Target, a bacterial RelE/ParE family toxin from a type II toxin-antitoxin system: MTPRYRVEFTRSARKEFERLPAKFRSKVIEALTLLSVNPYSELLQIKKLRGEEHLFRVRLRDHRVVYEIRDKTLVVTVIKIGHRREVYRR

Starting binder, a 122-residue nanobody: DVQLVESGGGSVQAGGSLRLSCAASGRTRSLNTMAWFRQAPGKEREFVVAIYWNVGIRSYADSVKGRFTISVDNAKDTVYLQMNSLKPEDTAVYYCAAGGGFSFEESKMDYWGLGTQVTVSS

Folding the sequences together gives this model.
């Protein structure tokens, strides 16, 4: 599997990731690995966030990972990781 | 059982560039995370950048984002830190660190190099 995109955490997303249970951190890593190959992958439950041009989320059980895609620089930036209620309450 | 050796430090003028290397040896197959930390005189050691070794997921400190780039050569078990647009504030001893888990926290790093000095003069 050859990644096309670099995946990065924001500072806040990194801290949220570190607080997840170890088993769930592994599930997040697996999802982010797929996003690095294709951030629009149909293998994941992805939705574009309404009103935000470059923001997306992937559903992982009862959690969401919010990320931004920058196609010009081939970067996926993970912005927020959390329980679905907390992620959508902006 | 894992040894980390930094190289590439030195002195440059502000605006210059340096590339640091961290060569890992020993039981490197057990590593999942490689990171760079730095410590300026009189200050606490701080996070600079880290990468999950085999998946390529990265996180940068805000102070270096856009200027520093981490990369990995899996064939050589070596991590590189390309430092561009260097500022006097970047002056520090830079430490390579590694851990077996998926954590970028300093306390979760199992192995540390001895450090390499970077000095940026105005």
């Amino acid at each position: 599997m050859t990644p096309r995109y670099r995946v990065e955490f924001t500072r806040s997303a990194r801290k949220e990731f570190e607080r997840l249970p170890a088993k769930f951190r592994s599930k997040v890593i697996e999802a982010l690995t797929l996003l690095s190959v294709n951030p629009y992958s149909e293998l994941l439950q992805i939705k574009k966030l309404r009103g935000e041009e470059h923001l997306f989320r992937v559903r992982l059980r009862d959690h969401r990972v919010v990320y931004e895609i920058r196609d010009k620089t081939l970067v996926v930036t993970v912005i927020k990781i959390g329980h679905r209620r907390e992620v959508y309450r902006r | 059982d894992v040894q980390l050796v930094e190289s590439g430090g030195g002195s440059v003028q502000a605006g210059g560039s340096l590339r640091l290397s961290c060569a890992a040896s020993g039981r490197t197959r057990s590593l999942n995370t490689m990171a760079w930390f730095r410590q300026a005189p009189g200050k606490e050691r701080e996070f600079v950048v880290a990468i999950y070794w085999n998946v390529g997921i990265r996180s940068y400190a805000d102070s270096v984002k856009g200027r520093f780039t981490i990369s990995v050569d899996n064939a050589k078990d070596t991590v590189y830190l390309q430092m561009n647009s260097l500022k006097p504030e970047d002056t520090a001893v830079y430490y390579c660190a590694a851990g077996g888990g998926f954590s970028f926290e300093e306390s979760k790093m199992d192995y540390w190099g001895l450090g390499t000095q970077v000095t940026v003069s105005s």

The site spans a strand of the target (Arg6 to Phe9), the adjoining Thr10, and a helical face bearing Arg11, Arg14, Phe17, Glu18, Arg25, Ile29 and Leu32, together with the strand residues Arg70 and Thr77. Nanobody residues are numbered sequentially, not by an antibody scheme. Every structure and every statement about binding here is computed, not measured. Each mutant is made from the current lead and compared with it, beginning with the starting nanobody, which has no reliably modelled position on the target.

The first mutant has asparagine in place of Tyr52 and aspartate in place of Ile57, both in CDR2, and is predicted to be deleterious. Two large side chains become small and polar, but with neither design placed reliably, contacts cannot explain the result. The starting sequence remains the lead.

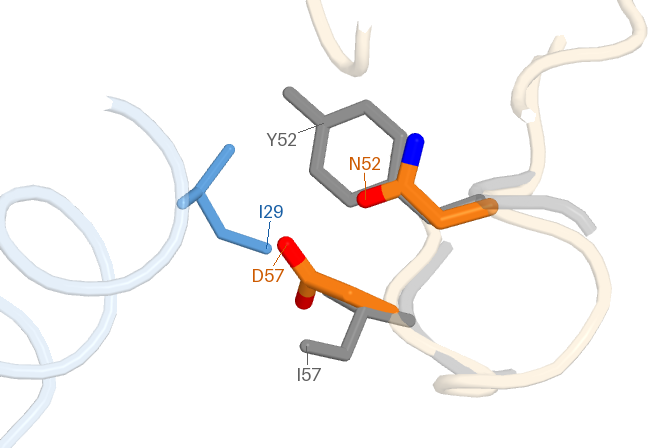
Asparagine at 52 and aspartate at 57 near target Ile29, with the old binder overlaid on the new pose; old side chains are gray, new ones orange and target residues blue. Each close-up shows one of several predicted models, with close polar atoms joined by dashes; the text counts only contacts that most of the models share.

Glutamate in place of Gly56, phenylalanine in place of Ile57 and tyrosine in place of Ser59 are together predicted to be harmful. All three add bulk to CDR2. The binder's position stays uncertain, so no particular contact can be blamed, and the mutations are dropped.

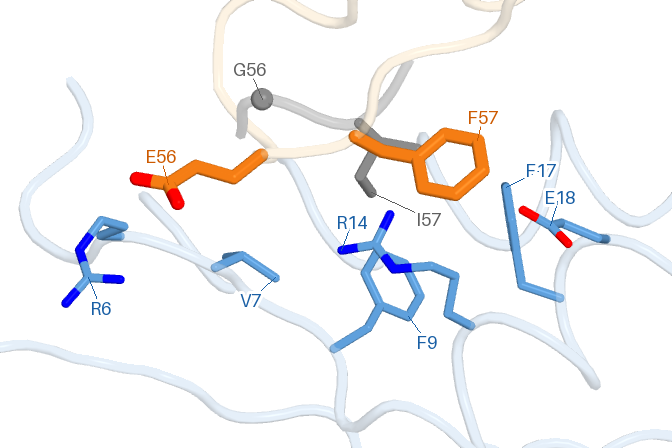
Phenylalanine at 57 and glutamate at 56 with target Val7, Phe9, Arg14 and Phe17, the old binder overlaid on the new pose.

In CDR3, tyrosine in place of Phe102, lysine in place of Ser103 and aspartate in place of Glu105 are predicted to be neutral as a set. There is still no dependable interface to interpret, and the lead is unchanged.

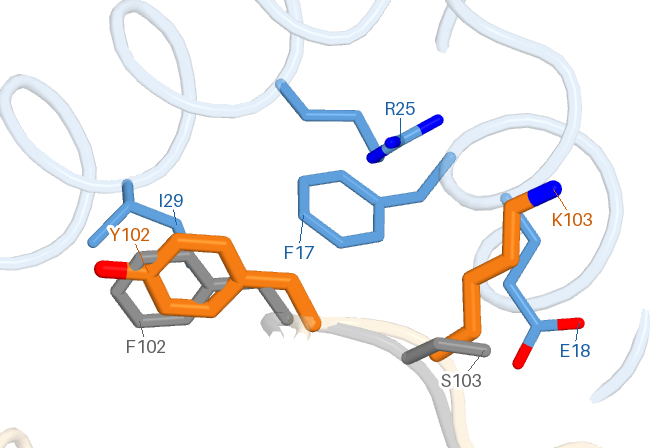
Tyrosine at 102 and lysine at 103 with target Phe17, Glu18, Arg25 and Ile29.

Threonine in place of Arg58, in CDR2, is predicted to be strongly beneficial. A well-defined complex appears, in which the backbone of residue 58 hydrogen-bonds to the backbone of target Val7 and Phe9, as neighbouring strands do in a β-sheet. Because these bonds do not involve the side chain, they leave unexplained why threonine helps. This mutant becomes the current lead.

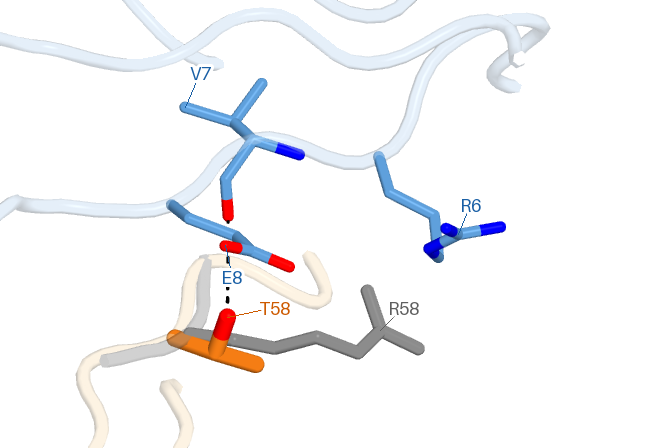
Threonine in place of Arg58 beside target Arg6, Val7 and Glu8.

The next mutant carries alanine in place of Gly99 and arginine in place of Ser103, both in CDR3, and is predicted to be helpful. Residue 99 makes no consistent contact before or after. At 103, a hydrogen bond to target Glu18 becomes a salt bridge, although the arginine also lies against the similarly charged target Arg25. Binder Phe102 and Phe104 gain contact with target Phe17, while a few contacts elsewhere lapse. Closer engagement of the helix may account for the gain, but neither mutation is tested alone. Both are kept.

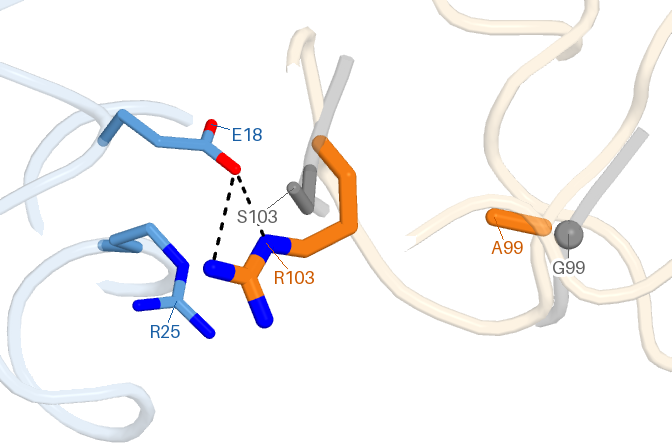
Arginine at 103 and alanine at 99, with target Glu18 and Arg25.

Lysine in place of Asn54, in CDR2, is predicted to be beneficial. Neither residue keeps up any contact with the target, and the only addition is between binder Phe102 and target Ser26, so the contacts offer little explanation. Lys54 joins the current lead.

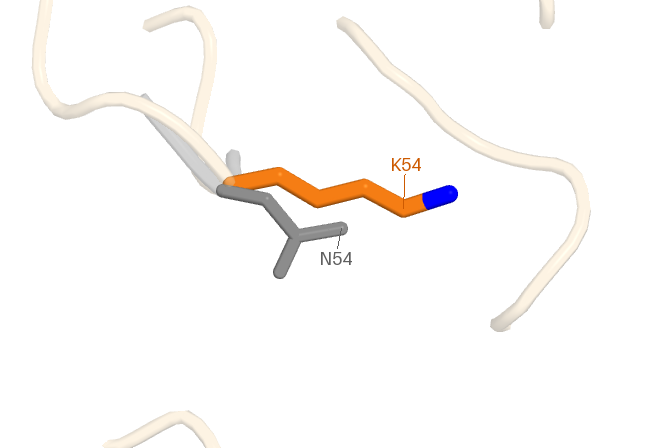
Lysine in place of Asn54, with no target residue near enough to be drawn.

Threonine in place of Val55, glutamate in place of Phe104 and lysine in place of Glu105 are predicted to be severely deleterious in combination. The binder no longer settles in a definite position. Val55 only grazed the target, whereas Phe104 lay against target Phe9, Arg14, Phe17 and Glu18, and the backbones of residues 104 and 105 both bonded to Glu18. Putting a carboxylate beside that acidic residue and two aromatic rings is a plausible cause, though not an isolated one. The lead stands.

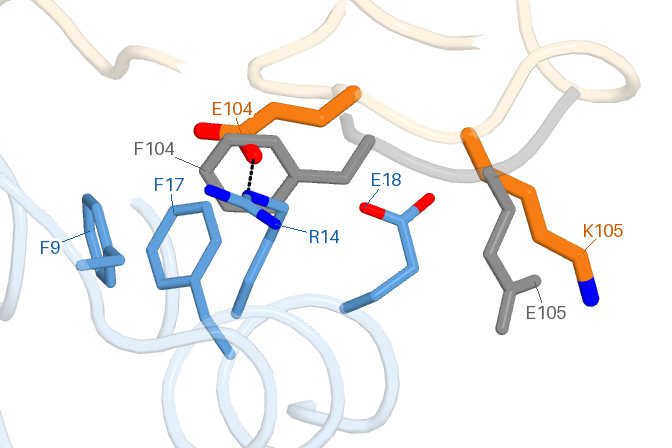
Glutamate at 104 and lysine at 105 with target Phe9, Arg14, Phe17 and Glu18.

Arginine in place of Ile57 is predicted to be very harmful. The isoleucine sits in a hydrophobic patch formed by target Val7, Phe9, Ile29 and Leu32, and with arginine the complex cannot be modelled reliably. A long, charged side chain is probably hard to bury where nothing compensates for its lost water. Ile57 is retained.

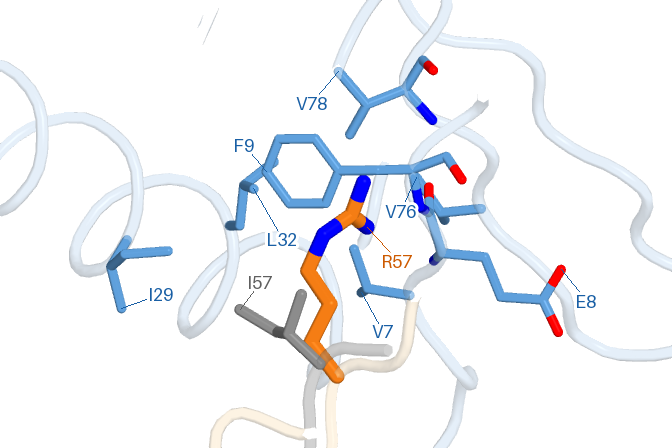
Arginine in place of Ile57, overlaid on the earlier design's pose, among target Val7, Phe9, Ile29 and Leu32.

A mutant with arginine in place of Thr58, valine in place of Phe102 and serine in place of Arg103 follows, and the combination is predicted to be strongly deleterious. Arg58 preserves the strand pairing and also touches target Arg6. Val102 reaches target Phe17 and Arg25 but not Ser26 or Ile29, and Ser103 reduces the salt bridge with Glu18 to a hydrogen bond. Binder Lys65 also loses a salt bridge to target Glu8. Weaker CDR3 contacts are a likely contributor, and the set is discarded.

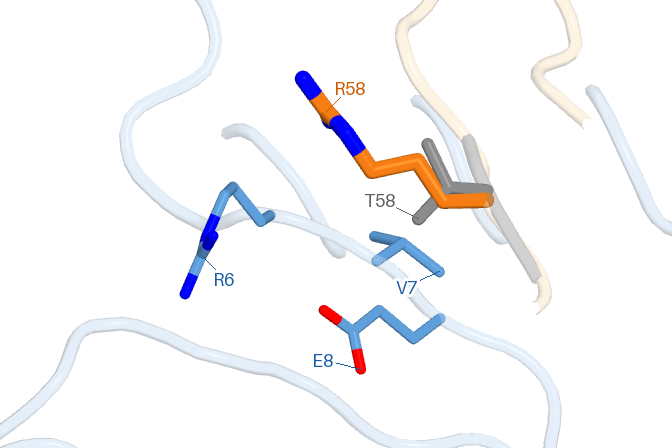
Arginine in place of Thr58 alongside target Arg6, Val7 and Glu8.

Alanine in place of Phe102 is predicted to be highly harmful by itself. The phenylalanine lay across target Phe17, Ser26 and Ile29, with a backbone hydrogen bond to Arg25; alanine keeps only the contacts with Phe17 and Ile29. Binder Tyr52 also loses touch with target Phe17, and binder Ile57 with target Ile29. The ring thus appears both to cover nonpolar surface and to support neighbouring contacts, and it stays in the lead.

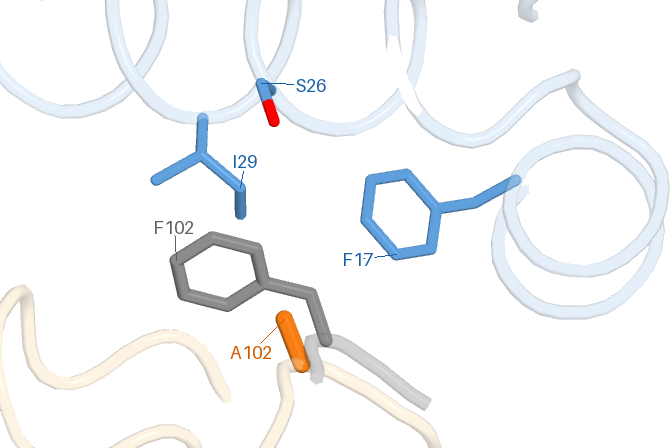
Alanine in place of Phe102 facing target Phe17, Ser26 and Ile29.

With histidine in place of Tyr52, the change is predicted to be harmless, though no improvement. Tyrosine touches target Phe17 and Ile29, and the smaller ring only Ile29. Binder Phe102 loses its contacts with target Arg25 and Ser26, while binder Val55 gains one with target Thr33. In this lead, the position seems to tolerate a smaller polar ring. Tyr52 is kept.

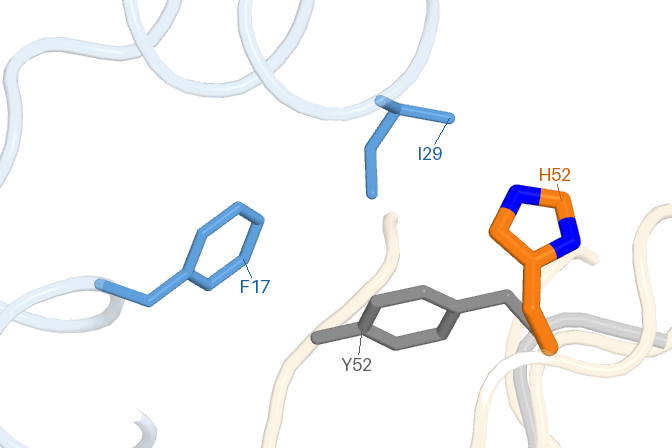
Histidine in place of Tyr52 next to target Phe17 and Ile29.

Phenylalanine in place of Ser59 and tyrosine in place of Phe102 are jointly predicted to be very deleterious, and the modelled position becomes uncertain. Ser59 fits between target Phe9 and Arg14, hydrogen-bonding to the backbone of the former and to the arginine. Phenylalanine cannot make those side-chain bonds and may be too large, while Tyr102 brings a hydroxyl toward a partly nonpolar surface. Their effects cannot be separated, and neither is adopted.

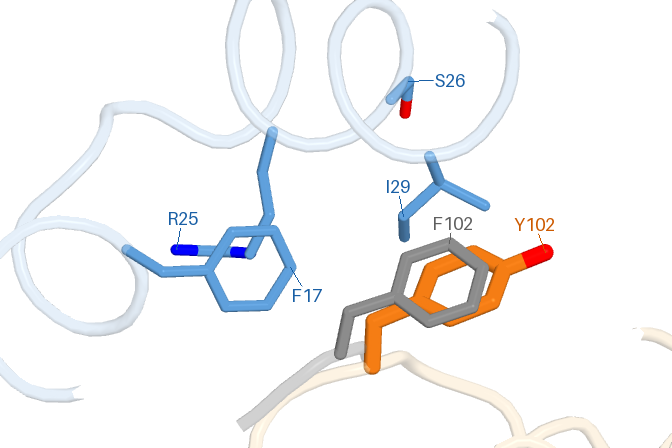
Tyrosine in place of Phe102 with target Phe17, Arg25, Ser26 and Ile29.

Leucine in place of Gly56, arginine in place of Thr58 and threonine in place of Phe104 are together predicted to be beneficial. Leu56, like the glycine, only brushes target Val7. Arg58 keeps the backbone bonds to Val7 and Phe9, so the pairing does not require threonine. Thr104 gives up the ring's contacts with target Phe9 and Phe17 but adds hydrogen bonds to Arg14 and Glu18. Binder Tyr52 shifts from target Ile29 to Phe9 and now also bonds to Glu18, which binder Arg103 only skims. The new polar network may drive the gain, although the credit belongs to the set. All three mutations enter the current lead.

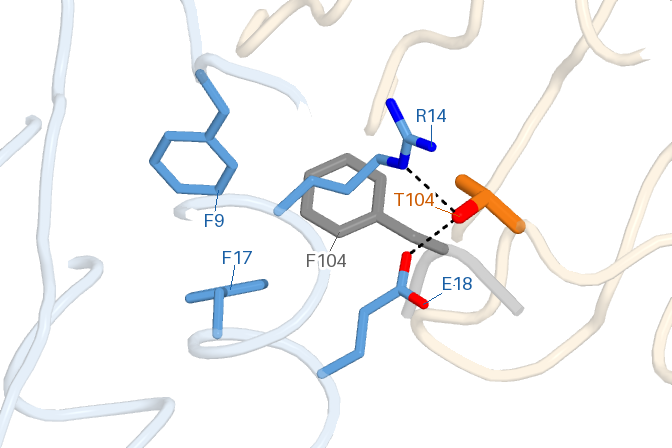
Threonine in place of Phe104 with target Phe9, Arg14, Phe17 and Glu18.

Leucine in place of Tyr52, serine in place of Arg103 and phenylalanine in place of Thr104 are predicted to be harmful overall. Leu52 touches only target Ile29, losing the aromatic contacts and the bond to Glu18. Phe104 reaches target Phe9 and Phe17 but lacks threonine's side-chain hydrogen bonds. Ser103 does bond to Glu18, apparently without making up the difference. The lead is unchanged.

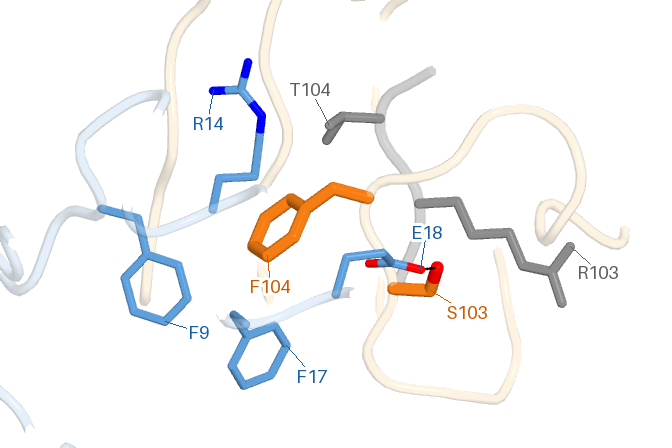
Phenylalanine at 104 and serine at 103 with target Phe9, Arg14, Phe17 and Glu18.

The pairing of phenylalanine in place of Tyr52 with proline in place of Phe102 is predicted to be severely harmful. Phe52 keeps the contacts with target Phe9 and Phe17 and adds Ile29, but has no hydroxyl for Glu18. Pro102 touches Phe17 alone, leaving Arg25 and Ile29. Binder Arg103 and Glu105 also approach target residues of their own charge, Arg25 and Glu18 respectively. Either mutation could be responsible, and both are rejected.

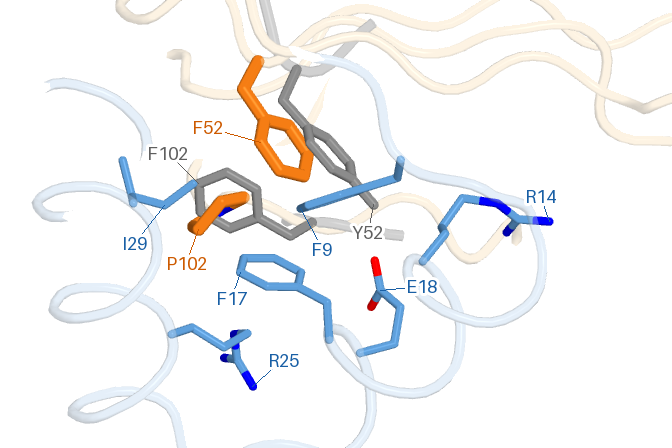
Phenylalanine at 52 and proline at 102 with target Phe9, Phe17, Glu18, Arg25 and Ile29.

Leucine in place of Thr104 is predicted to be strongly deleterious. The backbone bond to target Glu18 survives, and leucine rests against Phe9 and Arg14, but the side-chain hydrogen bonds to Arg14 and Glu18 disappear. Binder Tyr52 loses its bond to Glu18 as well. This single mutation suggests that, in the current lead, a small hydroxyl-bearing residue suits the charged pair better than a hydrophobic one. Thr104 stays.

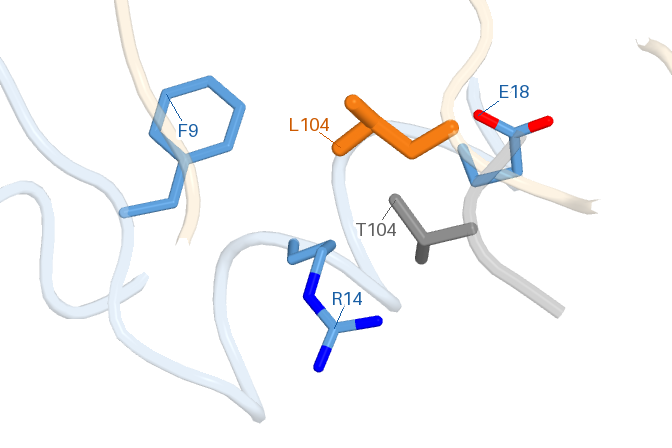
Leucine in place of Thr104 near target Phe9, Arg14 and Glu18.

Tryptophan in place of Tyr52 is predicted to be very harmful. The larger ring touches target Phe9, Phe17 and Ile29 but makes no hydrogen bond to Glu18. Binder Ser59 loses its hold on target Phe9, and binder Phe102 its contact with target Arg25. The extra bulk probably disturbs these neighbours, so wider nonpolar contact does not compensate. The lead keeps tyrosine.

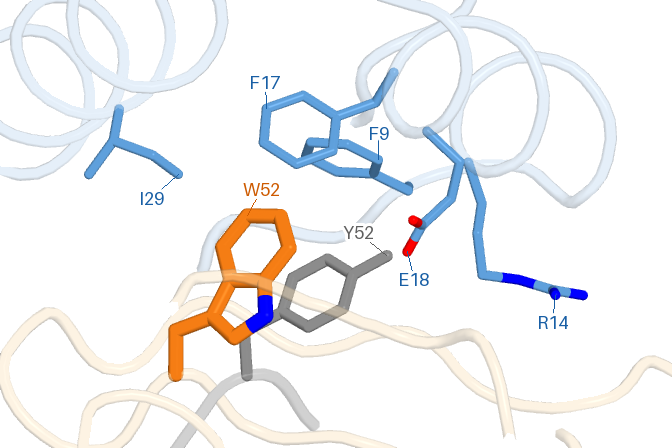
Tryptophan in place of Tyr52 among target Phe9, Arg14, Phe17, Glu18 and Ile29.

Arginine in place of Ser59 is predicted to be highly deleterious. The binder adopts a different pose, in which residue 59 has left target Phe9 and Arg14 and lies against the positively charged Arg25. The serine's niche probably cannot take a long side chain, particularly one that would repel Arg14. Ser59 is retained.

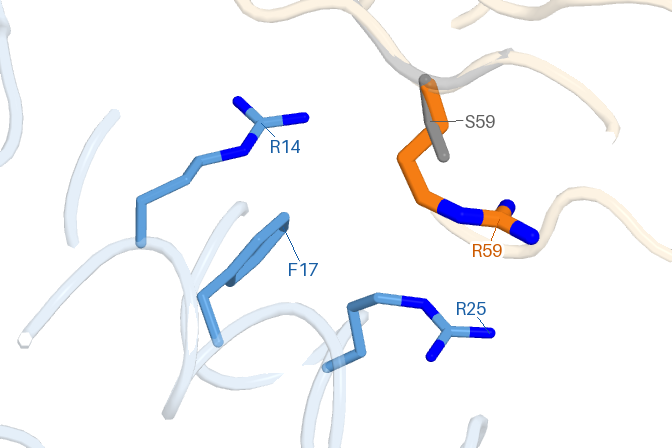
Arginine in place of Ser59 with target Arg14, Phe17 and Arg25, the old binder overlaid on the new pose.

Glycine in place of Arg58, glycine in place of Ser59 and lysine in place of Glu105 are predicted to be strongly harmful together. No dependable complex remains. Glu105 had no consistent target contact, which points tentatively to CDR2: consecutive glycines would loosen the segment paired with target Val7 and Phe9 and remove the serine hydroxyl. These mutations are not carried forward.

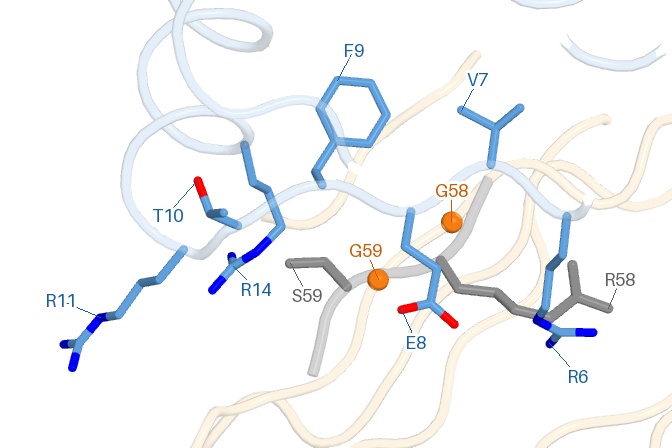
Glycines at 58 and 59 along target Arg6 to Arg11 and near Arg14.

The best design overall is the lead that acquired Leu56 and Thr104: DVQLVESGGGSVQAGGSLRLSCAASGRTRSLNTMAWFRQAPGKEREFVVAIYWKVLIRSYADSVKGRFTISVDNAKDTVYLQMNSLKPEDTAVYYCAAAGGFRTEESKMDYWGLGTQVTVSS

It differs from the start by Lys54, Leu56, Ala99, Arg103 and Thr104, with position 58 back at arginine. It is predicted to bind far better than the starting nanobody, through a confidently modelled interface. The framework also takes part: binder Phe47 touches target Arg14 and binder Tyr60 touches target Glu8, although binder Lys65 sits near the positive charge of target Arg70.

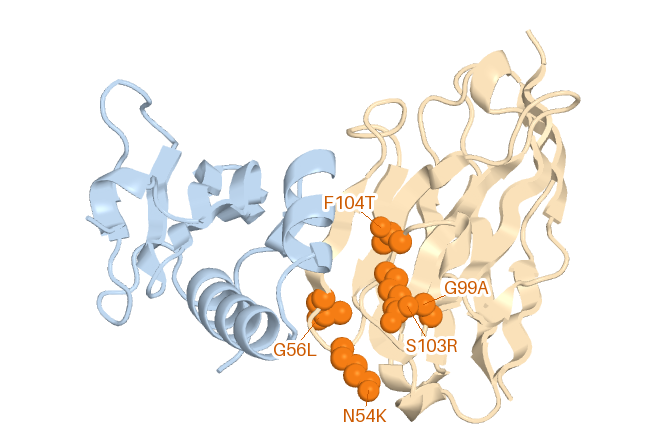
The final complex, with the target pale blue, the binder pale orange and side chains that differ from the start as orange spheres.

The predictions favor a binder whose CDR2 pairs with the target strand at Val7 and Phe9, through the backbone of position 58, where both threonine and arginine can serve. On either side, they favor a hydrophobic isoleucine at 57, against target Val7, Phe9 and Leu32, and a small serine at 59, bonding to Phe9 and Arg14. On the helical face they favor phenylalanine at 102, over target Phe17, Arg25 and Ile29; threonine at 104, bridging Arg14 and Glu18; and tyrosine at 52, which combines aromatic contact with a hydrogen bond to Glu18. They argue against charge at 57, a large or positive side chain at 59, a small one at 102, a bulkier ring at 52 and, once the polar network around Glu18 has formed, a purely hydrophobic residue at 104.